Swapping side chains in an antibody against a DUF4440 domain protein

The antibody Fv studied here covered a charged helical face of a DUF4440 domain-containing protein from Betaproteobacteria, along with neighboring strands and loops. All structures were modelled, and every binding effect described is a computational prediction rather than a measurement.

Target: MKRRAALLNLALLPLAASAQVRLRSQTMTRLVRRFLDLETALIDALRDRDGAAAGRLLSEDFEQRDAAHPGEPIPRAEWLAAALGQWPGETWLEQMAVHDRGDTMLVSFLARPSAGPARFLVDVWVRAGDGWRLQVRYSSP

Starting Fv: VH: EVQLQQPGPVLVKPGPSVKISCKASGFIFRYNTMHWVKQSHGKSLEWIGLVYPRYGLIYYNQQFKGKATLTVDTSSSTAYMDLNSLTSEDSAVYYCTREKRGKYGFDVWGTGTTVTVSS VL: QIVLTQSPALMAASPGEKVTITCSVSSSISKYDLHWYQQKSETSPKPWIYGTSKLASGVPVRFSGSGSGTSYSLTISSMEAEDAATYYCQQDYDDPLTFGGGTKLEIK

Co-folded model of the target and the binder:
């Protein structure tokens, strides 16, 4: 019985796509833009396994509280160990609101990963010198 | 080395548009906010607007809405500004500048592009 | 919008003199949102002082900044010839971001 030779392997040359990003024009407060930047910096540091960058954004007493286990806070060291490299690919932050309490900022948003369900987060940021540190995160789910 | 490279001086006639580039190097382009600033002769610095490449978002100073159009090409780490309907009032030096993620102030400035609009 | 008024618009100082440049802000802002830039003729502005009092990299220690609320200043403890430049204050507390009109400092 005669077998046909497999068809040639067609090598697709990678084409570097130089594409101009389409920008959405929208109104944001300066405060929302600032905390969008800080929250994104944290998420990207975790994705990139940059523990030093992530740690600089957290207060020493940072904890997370989850709706699933409300009486069991996740302390800073445990949170960092679990979160580094565990974040899905690109994560988008949507529908951000900031409640200004002076030296404390309450930041709420949807965190939408590239795969899986969005999470509603409420982040409590406290002023630390000329910057801000995340002190508490509340997650739902 | 962190740099923002802009083209050299341009001379244009009133009416058409001009597109000014800002090529970034030495940092992660999409993690940073890029701003544009105008400096007219005899006037101070005026903020035009910003882009957030990470989210594809822009925000304009209302004074420049309709005059300037900001865009980015993330694959080439380049920001662009188009100035339309050119008049002599658009003659100025235009800078791109960076606001580093999570910091305050403009820490890196472009080389500047002098635009001269003459009849 | 927040208006920044610099004073004086133009001044000259001899080597060794103390120089003070002021930036008056039309409404109270956070001191962490007030910045200074140095610009020499035909060059781009340089970051000089940020957050009112923190010197940018490479800035001589004879420079200092202070202020809060609506009143901010840049001080040179002892003028040197290389300090001749135009100095701008800038706020990023609220939109639109705005700059002062500048203070041109000349050497006598």
């Amino acid at each position: 019985m005669k077998r046909r030779a497999a068809l040639l392997n067609l090598a697709l040359l990678p084409l570097a796509a130089s594409a101009q990003v389409r920008l959405r024009s929208q109104t944001m407060t300066r405060l929302v833009r600032r905390f969008l930047d800080l929250e994104t910096a944290l998420i990207d540091a975790l994705r990139d396994r940059d523990g030093a960058a992530a740690g600089r954004l957290l207060s020493e007493d940072f904890e997370q509280r989850d709706a699933a286990h409300p009486g069991e806070p996740i302390p800073r060291a445990e949170w960092l160990a679990a979160a580094l490299g565990q974040w899905p690919g690109e994560t988008w932050l949507e529908q951000m609101a900031v409640h200004d309490r002076g030296d404390t900022m309450l930041v709420s948003f949807l965190a939408r990963p590239s795969a899986g369900p969005a999470r509603f987060l409420v982040d409590v940021w406290v002023r630390a010198g000329d910057g801000w540190r995340l002190q508490v995160r509340y997650s739902s789910p | 080395e962190v740099q923002l490279q802009q083209p050299g001086p341009v001379l244009v006639k009133p009416g058409p548009s001009v597109k000014i580039s800002c090529k970034a190097s030495g940092f992660i382009f999409r993690y940073n906010t890029m701003h544009w600033v105008k400096q007219s002769h005899g006037k101070s610095l005026e903020w035009i607007g910003l882009v957030y490449p990470r989210y594809g978002l822009i925000y304009y100073n209302q004074q420049f809405k309709g005059k300037a159009t900001l865009t980015v090409d993330t694959s080439s780490s380049t920001a662009y500004m188009d100035l339309n309907s050119l008049t002599s009032e658009d003659s100025a030096v235009y800078y791109c500048t960076r606001e580093k993620r999570g910091k305050y102030g403009f820490d890196v400035w472009g080389t500047g592009t002098t635009v001269t609009v003459s009849s | 919008q927040i208006v920044l008024t610099q004073s004086p618009a133009l001044m000259a100082a001899s080597p060794g003199e103390k120089v003070t440049i002021t930036c008056s802000v039309s409404s109270s802002i956070s001191k962490y949102d007030l910045h200074w830039y140095q610009q020499k003729s035909e060059t781009s502005p340089k970051p000089w002082i940020y957050g009112t009092s923190k010197l940018a990299s490479g800035v001589p220690v004879r420079f200092s900044g202070s202020g809060s609320g609506t009143s901010y200043s840049l001080t040179i403890s002892s003028m040197e010839a290389e300090d001749a430049a135009t100095y701008y204050c800038q706020q990023d507390y609220d939109d639109p971001l705005t700059f002062g009109g500048g203070t041109k400092l000349e050497i006598k």

HC and LC mark heavy and light chain residues, numbered sequentially along each chain rather than by an antibody scheme; unprefixed residues belong to the target. The helix was basic at one end (R30, R33, R34) and acidic farther along (D37, D44, D48), with L36 and T40 offering uncharged surface. LC D33, LC D92, LC D95 and HC E99 formed salt bridges with the basic end, while HC R54 and HC R101 paired with D44. The starting Fv served as the first lead.

1. Taken together, HC Y52->R, HC R54->Y and HC Y55->F were predicted to bind the target more tightly than the starting Fv. HC Y52 had rested on L36; the arginine formed a salt bridge with D37 and a hydrogen bond to the R33 backbone. HC R54 had paired with D44 and E90 but lay near the like-charged R47, whereas the tyrosine packed against V21 and D44 and hydrogen-bonded to D44 and the V21 backbone. HC F55 gave up the hydrogen bond to T40 and the contact with W92, settling against V21, L23, L36 and T40. Better matching of charge and nonpolar surface probably helped, though the pose shifted and no swap could be credited alone. This mutant became the current lead.

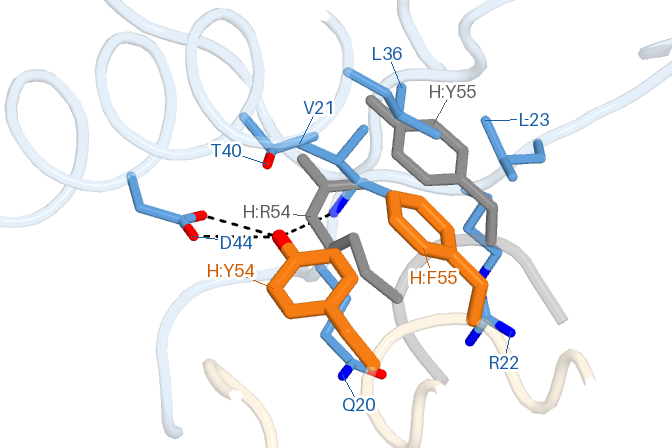
HC R54->Y and HC Y55->F near target V21, L23, L36, T40 and D44, with old side chains gray, new ones orange and target residues blue. Here and below, any dashes link polar atoms that lie close in one sampled model; the discussion ignores those that don't recur across predictions.

2. The binder bearing HC R101->N was predicted to stick to the target far worse than the current lead. The CDR-H3 arginine had lain across D37 and A41 and formed a salt bridge with D44. The mutant had no reliable pose, but asparagine is short and neutral, so it presumably could replace neither the reach nor the charge. The swap was dropped.

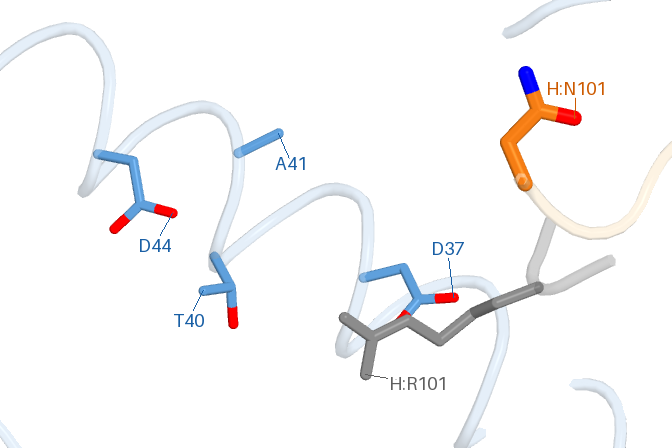
HC R101->N with target D37, T40, A41 and D44.

3. When HC R52->L and HC F55->M were introduced, the predicted complex was far weaker, and no trustworthy pose emerged. Leucine could not supply the arginine's salt bridge to D37, and methionine replaced the flat ring against V21, L23, L36 and T40 with a flexible chain. Either loss could have been responsible, and neither swap was kept.

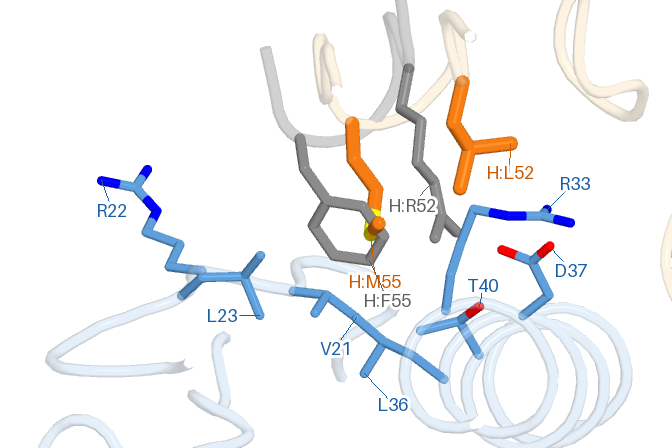
HC R52->L and HC F55->M with target V21, L23, R33, L36, D37 and T40.

4. The mutant with HC R30->K, HC Y54->R and HC F55->Y was expected to bind far less tightly than the current lead. HC R30 had only grazed Q20, and the lysine found no steady partner. In a shifted pose, HC R54 paired with D44 but again sat near R47, while HC Y55 touched T40 and hydrogen-bonded to D44. Both had left V21, and HC Y55 had also left L23 and L36, losses that a new salt bridge from HC K103 to D130 apparently could not offset. The lead stood.

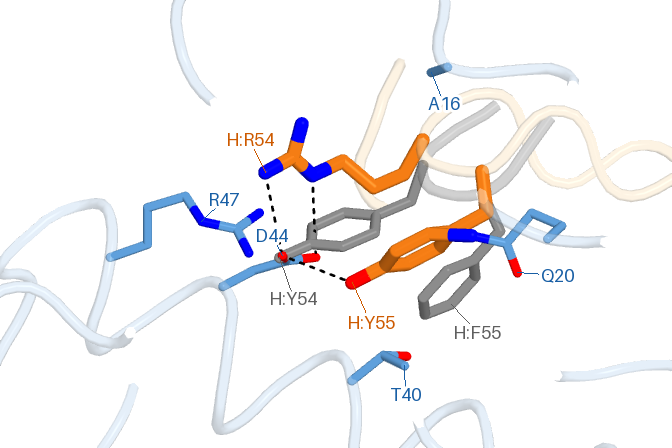
HC Y54->R and HC F55->Y near target Q20, T40, D44 and R47, with the old binder laid onto the new pose.

5. In models of the complex, the HC F55->W mutant bound less favorably than the current lead. Tryptophan kept V21 and L36 and reached D37, but lost L23 and T40, and the neighboring HC Y54 no longer packed on V21. The larger ring seemed to fit this patch less well, so phenylalanine stayed.

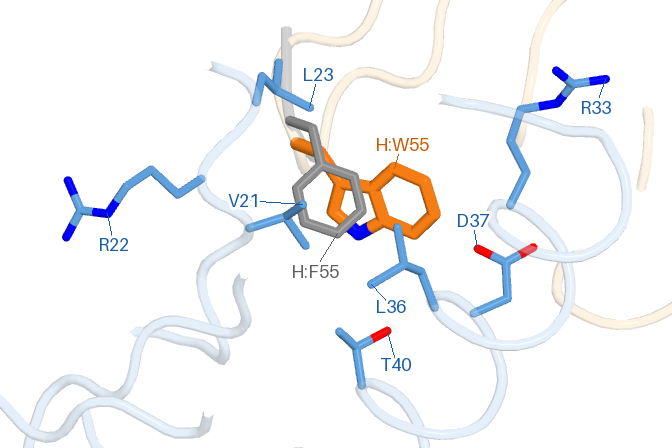
HC F55->W with target V21, L23, L36, D37 and T40.

6. As a result of HC G102->N and LC K54->E, predicted affinity fell sharply. The glycine backbone had hydrogen-bonded to D37, and the lysine had formed a salt bridge with D130. Glutamate would put a negative charge beside that aspartate, a plausible cost, but without a dependable pose the two effects could not be separated. Both swaps were discarded.

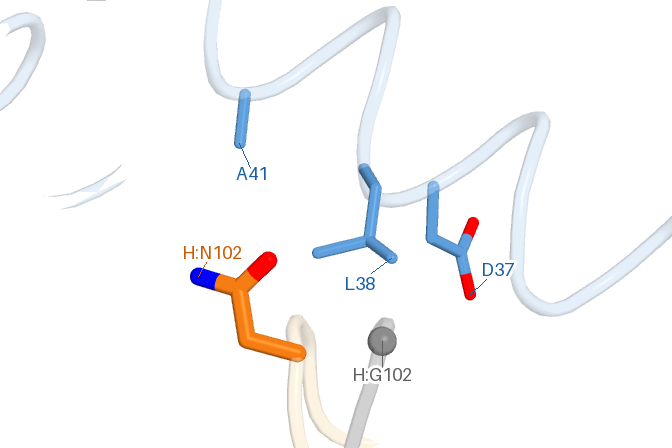
HC G102->N with target D37, L38 and A41.

7. Taken together, HC R101->N, LC Y32->Q and LC D92->Q were predicted to bind far less tightly than the current lead, with no credible pose. The HC swap had already been costly alone. In addition, the mutant lacked the LC Y32 ring that lay on R127 and the LC D92 charge that paired with target R30 and R34. What the LC swaps added to the loss was unclear, and the lead was unchanged.

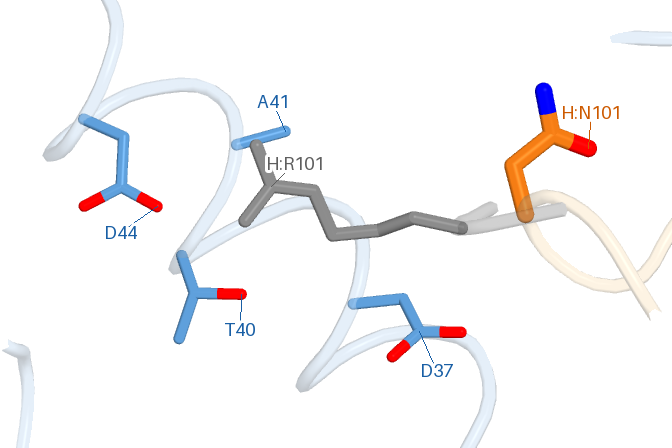
HC R101->N with target D37, T40, A41 and D44, the mutant laid onto the earlier design's pose.

8. The binder bearing HC Y54->R, HC F55->Y and LC Y32->D was modelled as sticking worse than the current lead. HC R54 formed a salt bridge with D44 but lost the tyrosine's hold on V21. Unlike in mutant 4, HC Y55 kept the phenylalanine's packing, perhaps explaining the smaller setback, and it also hydrogen-bonded to T40. LC D32 traded packing on R127 for a salt bridge with it. New charge pairs thus did not guarantee a gain, and the mutant was set aside.

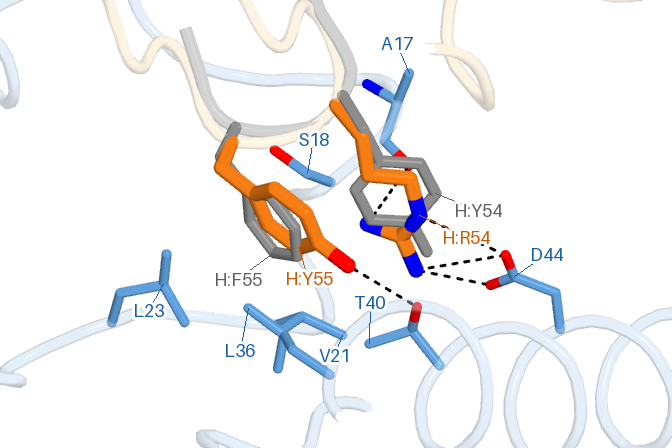
HC Y54->R and HC F55->Y near target V21, L23, L36, T40 and D44, with the old binder laid onto the new pose.

9. When HC R30->H and HC Y54->F were introduced, the computed complex was far weaker and its pose uncertain. HC R30 had scarcely met Q20, whereas HC Y54 had hydrogen-bonded to D44 and the V21 backbone. Phenylalanine keeps the ring but lacks the hydroxyl, making that loss the likelier cause, although it was not isolated. Neither swap was retained.

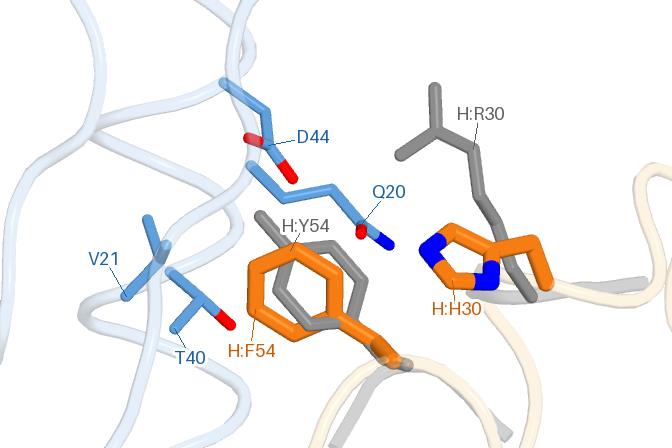
HC R30->H and HC Y54->F near target Q20, V21, T40 and D44, the mutant laid onto the earlier design's pose.

10. The mutant with HC Y31->R and HC Y54->I was expected to bind far less tightly than the current lead. HC Y31 had only brushed D44 and D48, acids that might seem to invite an arginine, yet no convincing pose was found. Isoleucine offered neither the ring nor the hydroxyl that HC Y54 had used against V21 and D44, which may have outweighed any attraction. Both tyrosines stayed.

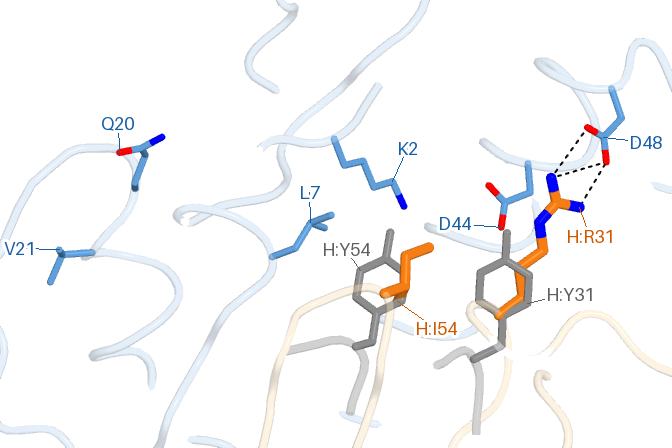
HC Y31->R and HC Y54->I near target Q20, V21, D44 and D48.

11. In models of the complex, the mutant with HC R52->G and HC F55->W bound far less favorably and had no reliable pose. Tryptophan alone had cost less in mutant 5. The further drop suggested that the arginine's bonds to D37 and the R33 backbone mattered, though glycine might also have loosened CDR-H2. The lead was kept.

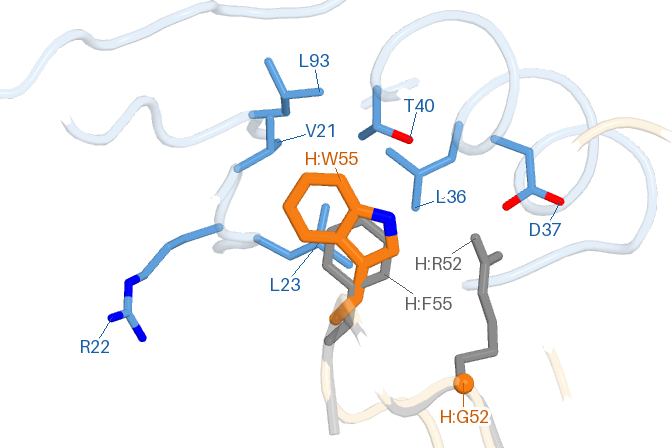
HC R52->G and HC F55->W near target V21, L23, L36, D37 and T40, the mutant laid onto the earlier design's pose.

12. As a result of HC L57->D, predicted affinity increased. The leucine had only skimmed L23 and M28, and the aspartate merely brushed L23, so direct contacts did not explain the gain. Elsewhere, HC Y54 gained packing on T40, HC Y104 gained it on D130, and HC E99 was no longer close to the like-charged D37, although HC F55 lost L36. The benefit may have come from this resettling. The mutant became the current lead.

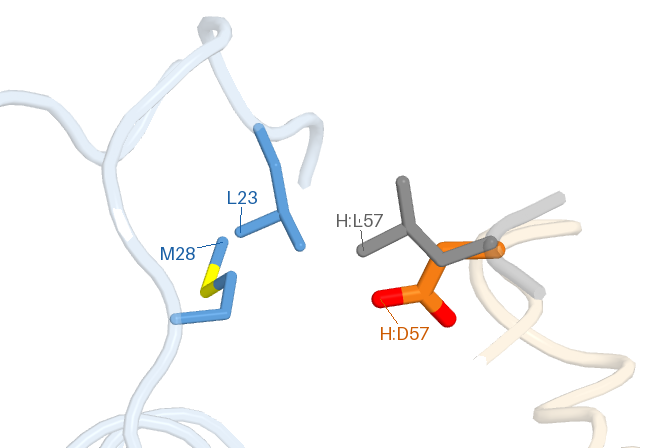
HC L57->D with target L23 and M28.

13. Taken alone, HC Y104->I was predicted to bind about as tightly as the current lead. The tyrosine had packed on R34 and D130 and hydrogen-bonded to R127 and W132; isoleucine kept only the D130 contact. Those hydrogen bonds seemingly added little net benefit, as can happen when water serves the same groups equally well. With no gain, tyrosine remained.

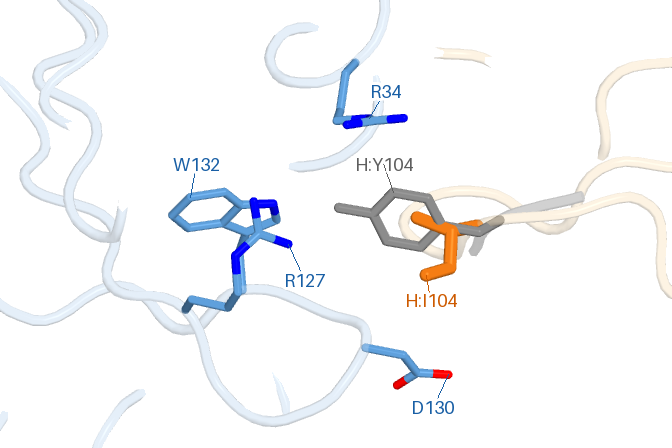
HC Y104->I with target R34, R127, D130 and W132.

14. The binder bearing HC T33->N and HC G102->D was predicted to stick better than the current lead. HC T33 had hardly reached D37, but the longer asparagine hydrogen-bonded to it. HC G102 had grazed L38, and the aspartate made only glancing contacts with L38, L57, D130, G131 and W132. HC Y31 also gained packing on D44 and a hydrogen bond to D48, while HC Y54 exchanged A19 for Q20. The new hydrogen bonds offered a plausible explanation, but neither swap was tested alone. Both entered the lead.

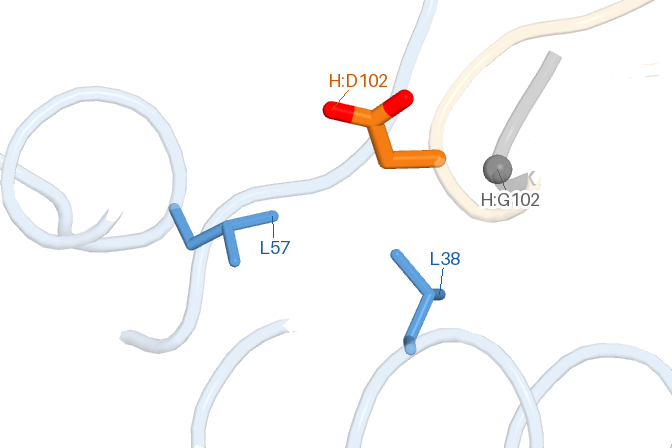
HC G102->D with target L38 and L57.

15. When HC Y59->W and HC R101->W were introduced, the predicted complex was weaker. HC W59 lay on M28 and R33 just as the tyrosine had. HC W101 preserved the packing on D37, T40 and A41 and hydrogen-bonded to D37, but lost the salt bridge to D44; HC Y31 moved its hydrogen bond from D48 to D44. Alongside mutant 2, this suggested that bulk at HC 101 helped but could not replace the charge. Neither swap was adopted.

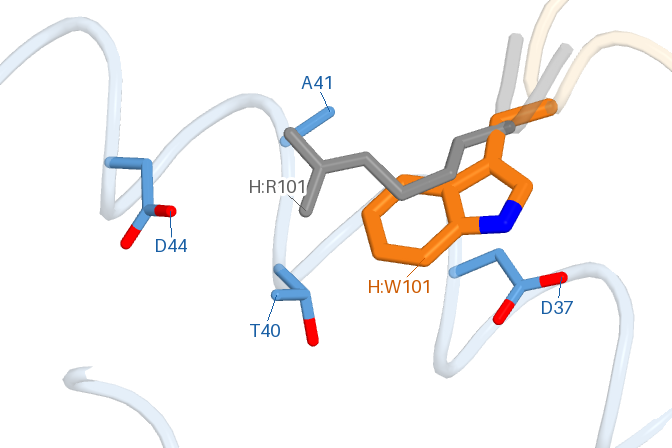
HC R101->W with target D37, T40, A41 and D44.

16. The mutant with HC L50->V and HC Y54->D was expected to bind far less tightly than the current lead. Either residue at HC 50 only grazed R33. HC D54, however, lost the tyrosine's packing and hydrogen bonds and placed a negative charge near D44, probably the main cost. The pose shifted, pulling HC F55 off V21 and moving HC R52 from R33 toward L36 and T40. The lead stood.

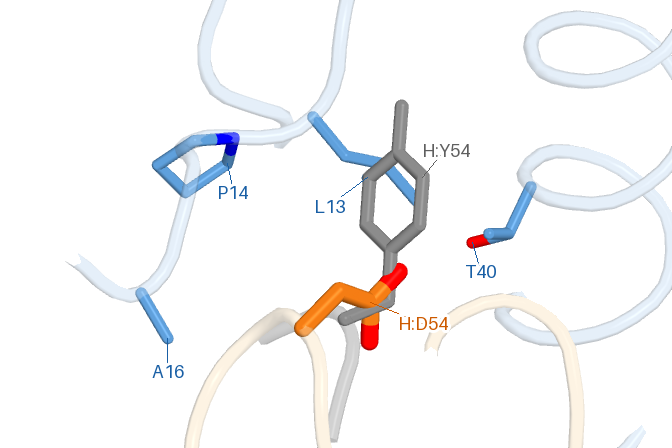
HC Y54->D near target L13, P14, A16 and T40, with the old binder laid onto the new pose.

17. In models of the complex, the mutant with HC F55->Y, HC D102->S and HC Y104->M bound far less favorably than the current lead. HC Y55 hydrogen-bonded to D37, T40 and the L36 backbone but left V21, as did HC Y54. HC S102 only brushed L38 and L57. HC M104 kept R34 but lost the tyrosine's contacts with R127, D130, G131 and W132. Since isoleucine had been tolerated at HC 104 in an earlier lead, losing V21 was a plausible cause, though not an isolated one. These swaps were dropped.

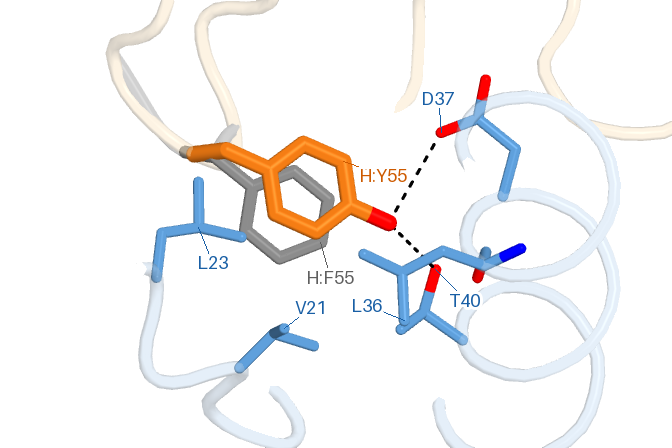
HC F55->Y with target V21, L23, L36, D37 and T40.

The best design overall was mutant 14, carrying HC T33->N, HC Y52->R, HC R54->Y, HC Y55->F, HC L57->D and HC G102->D with an unchanged LC. It was predicted to bind far better than the starting Fv, with a confidently modelled interface.

Final Fv: VH: EVQLQQPGPVLVKPGPSVKISCKASGFIFRYNNMHWVKQSHGKSLEWIGLVRPYFGDIYYNQQFKGKATLTVDTSSSTAYMDLNSLTSEDSAVYYCTREKRDKYGFDVWGTGTTVTVSS VL: QIVLTQSPALMAASPGEKVTITCSVSSSISKYDLHWYQQKSETSPKPWIYGTSKLASGVPVRFSGSGSGTSYSLTISSMEAEDAATYYCQQDYDDPLTFGGGTKLEIK

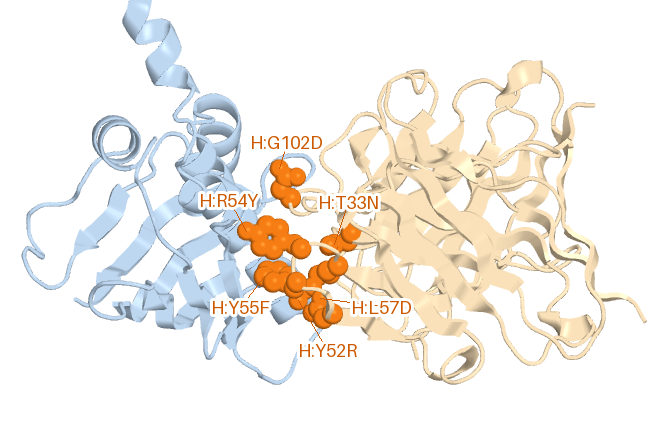
The whole final complex, with the target pale blue, the binder pale orange and side chains that differ from the start as orange spheres.

The predictions favored a binder that matched the helix's charges and covered the nonpolar patch beside it. On the acidic stretch, that meant arginine at HC 101 for D44, arginine at HC 52 and asparagine at HC 33 for D37, and HC Y31 for D48. On the patch, it meant phenylalanine at HC 55 against V21, L23 and T40, with tyrosine at HC 54 linking the V21 backbone to D44. Target R30, R33 and R34 stayed paired with LC D33, LC D92, LC D95 and HC E99, though none of these was tested alone. Aspartates at HC 57 and HC 102 accompanied gains without clear partners, and HC 104 tolerated isoleucine.

The predictions disfavored removing the charge at HC 101 and enlarging HC 55 to tryptophan. Every mutant that replaced HC R52 or HC Y54 also fared worse, always in company with other swaps. Above all, the models argued against giving up the aromatic packing on V21, even in exchange for new salt bridges or hydrogen bonds.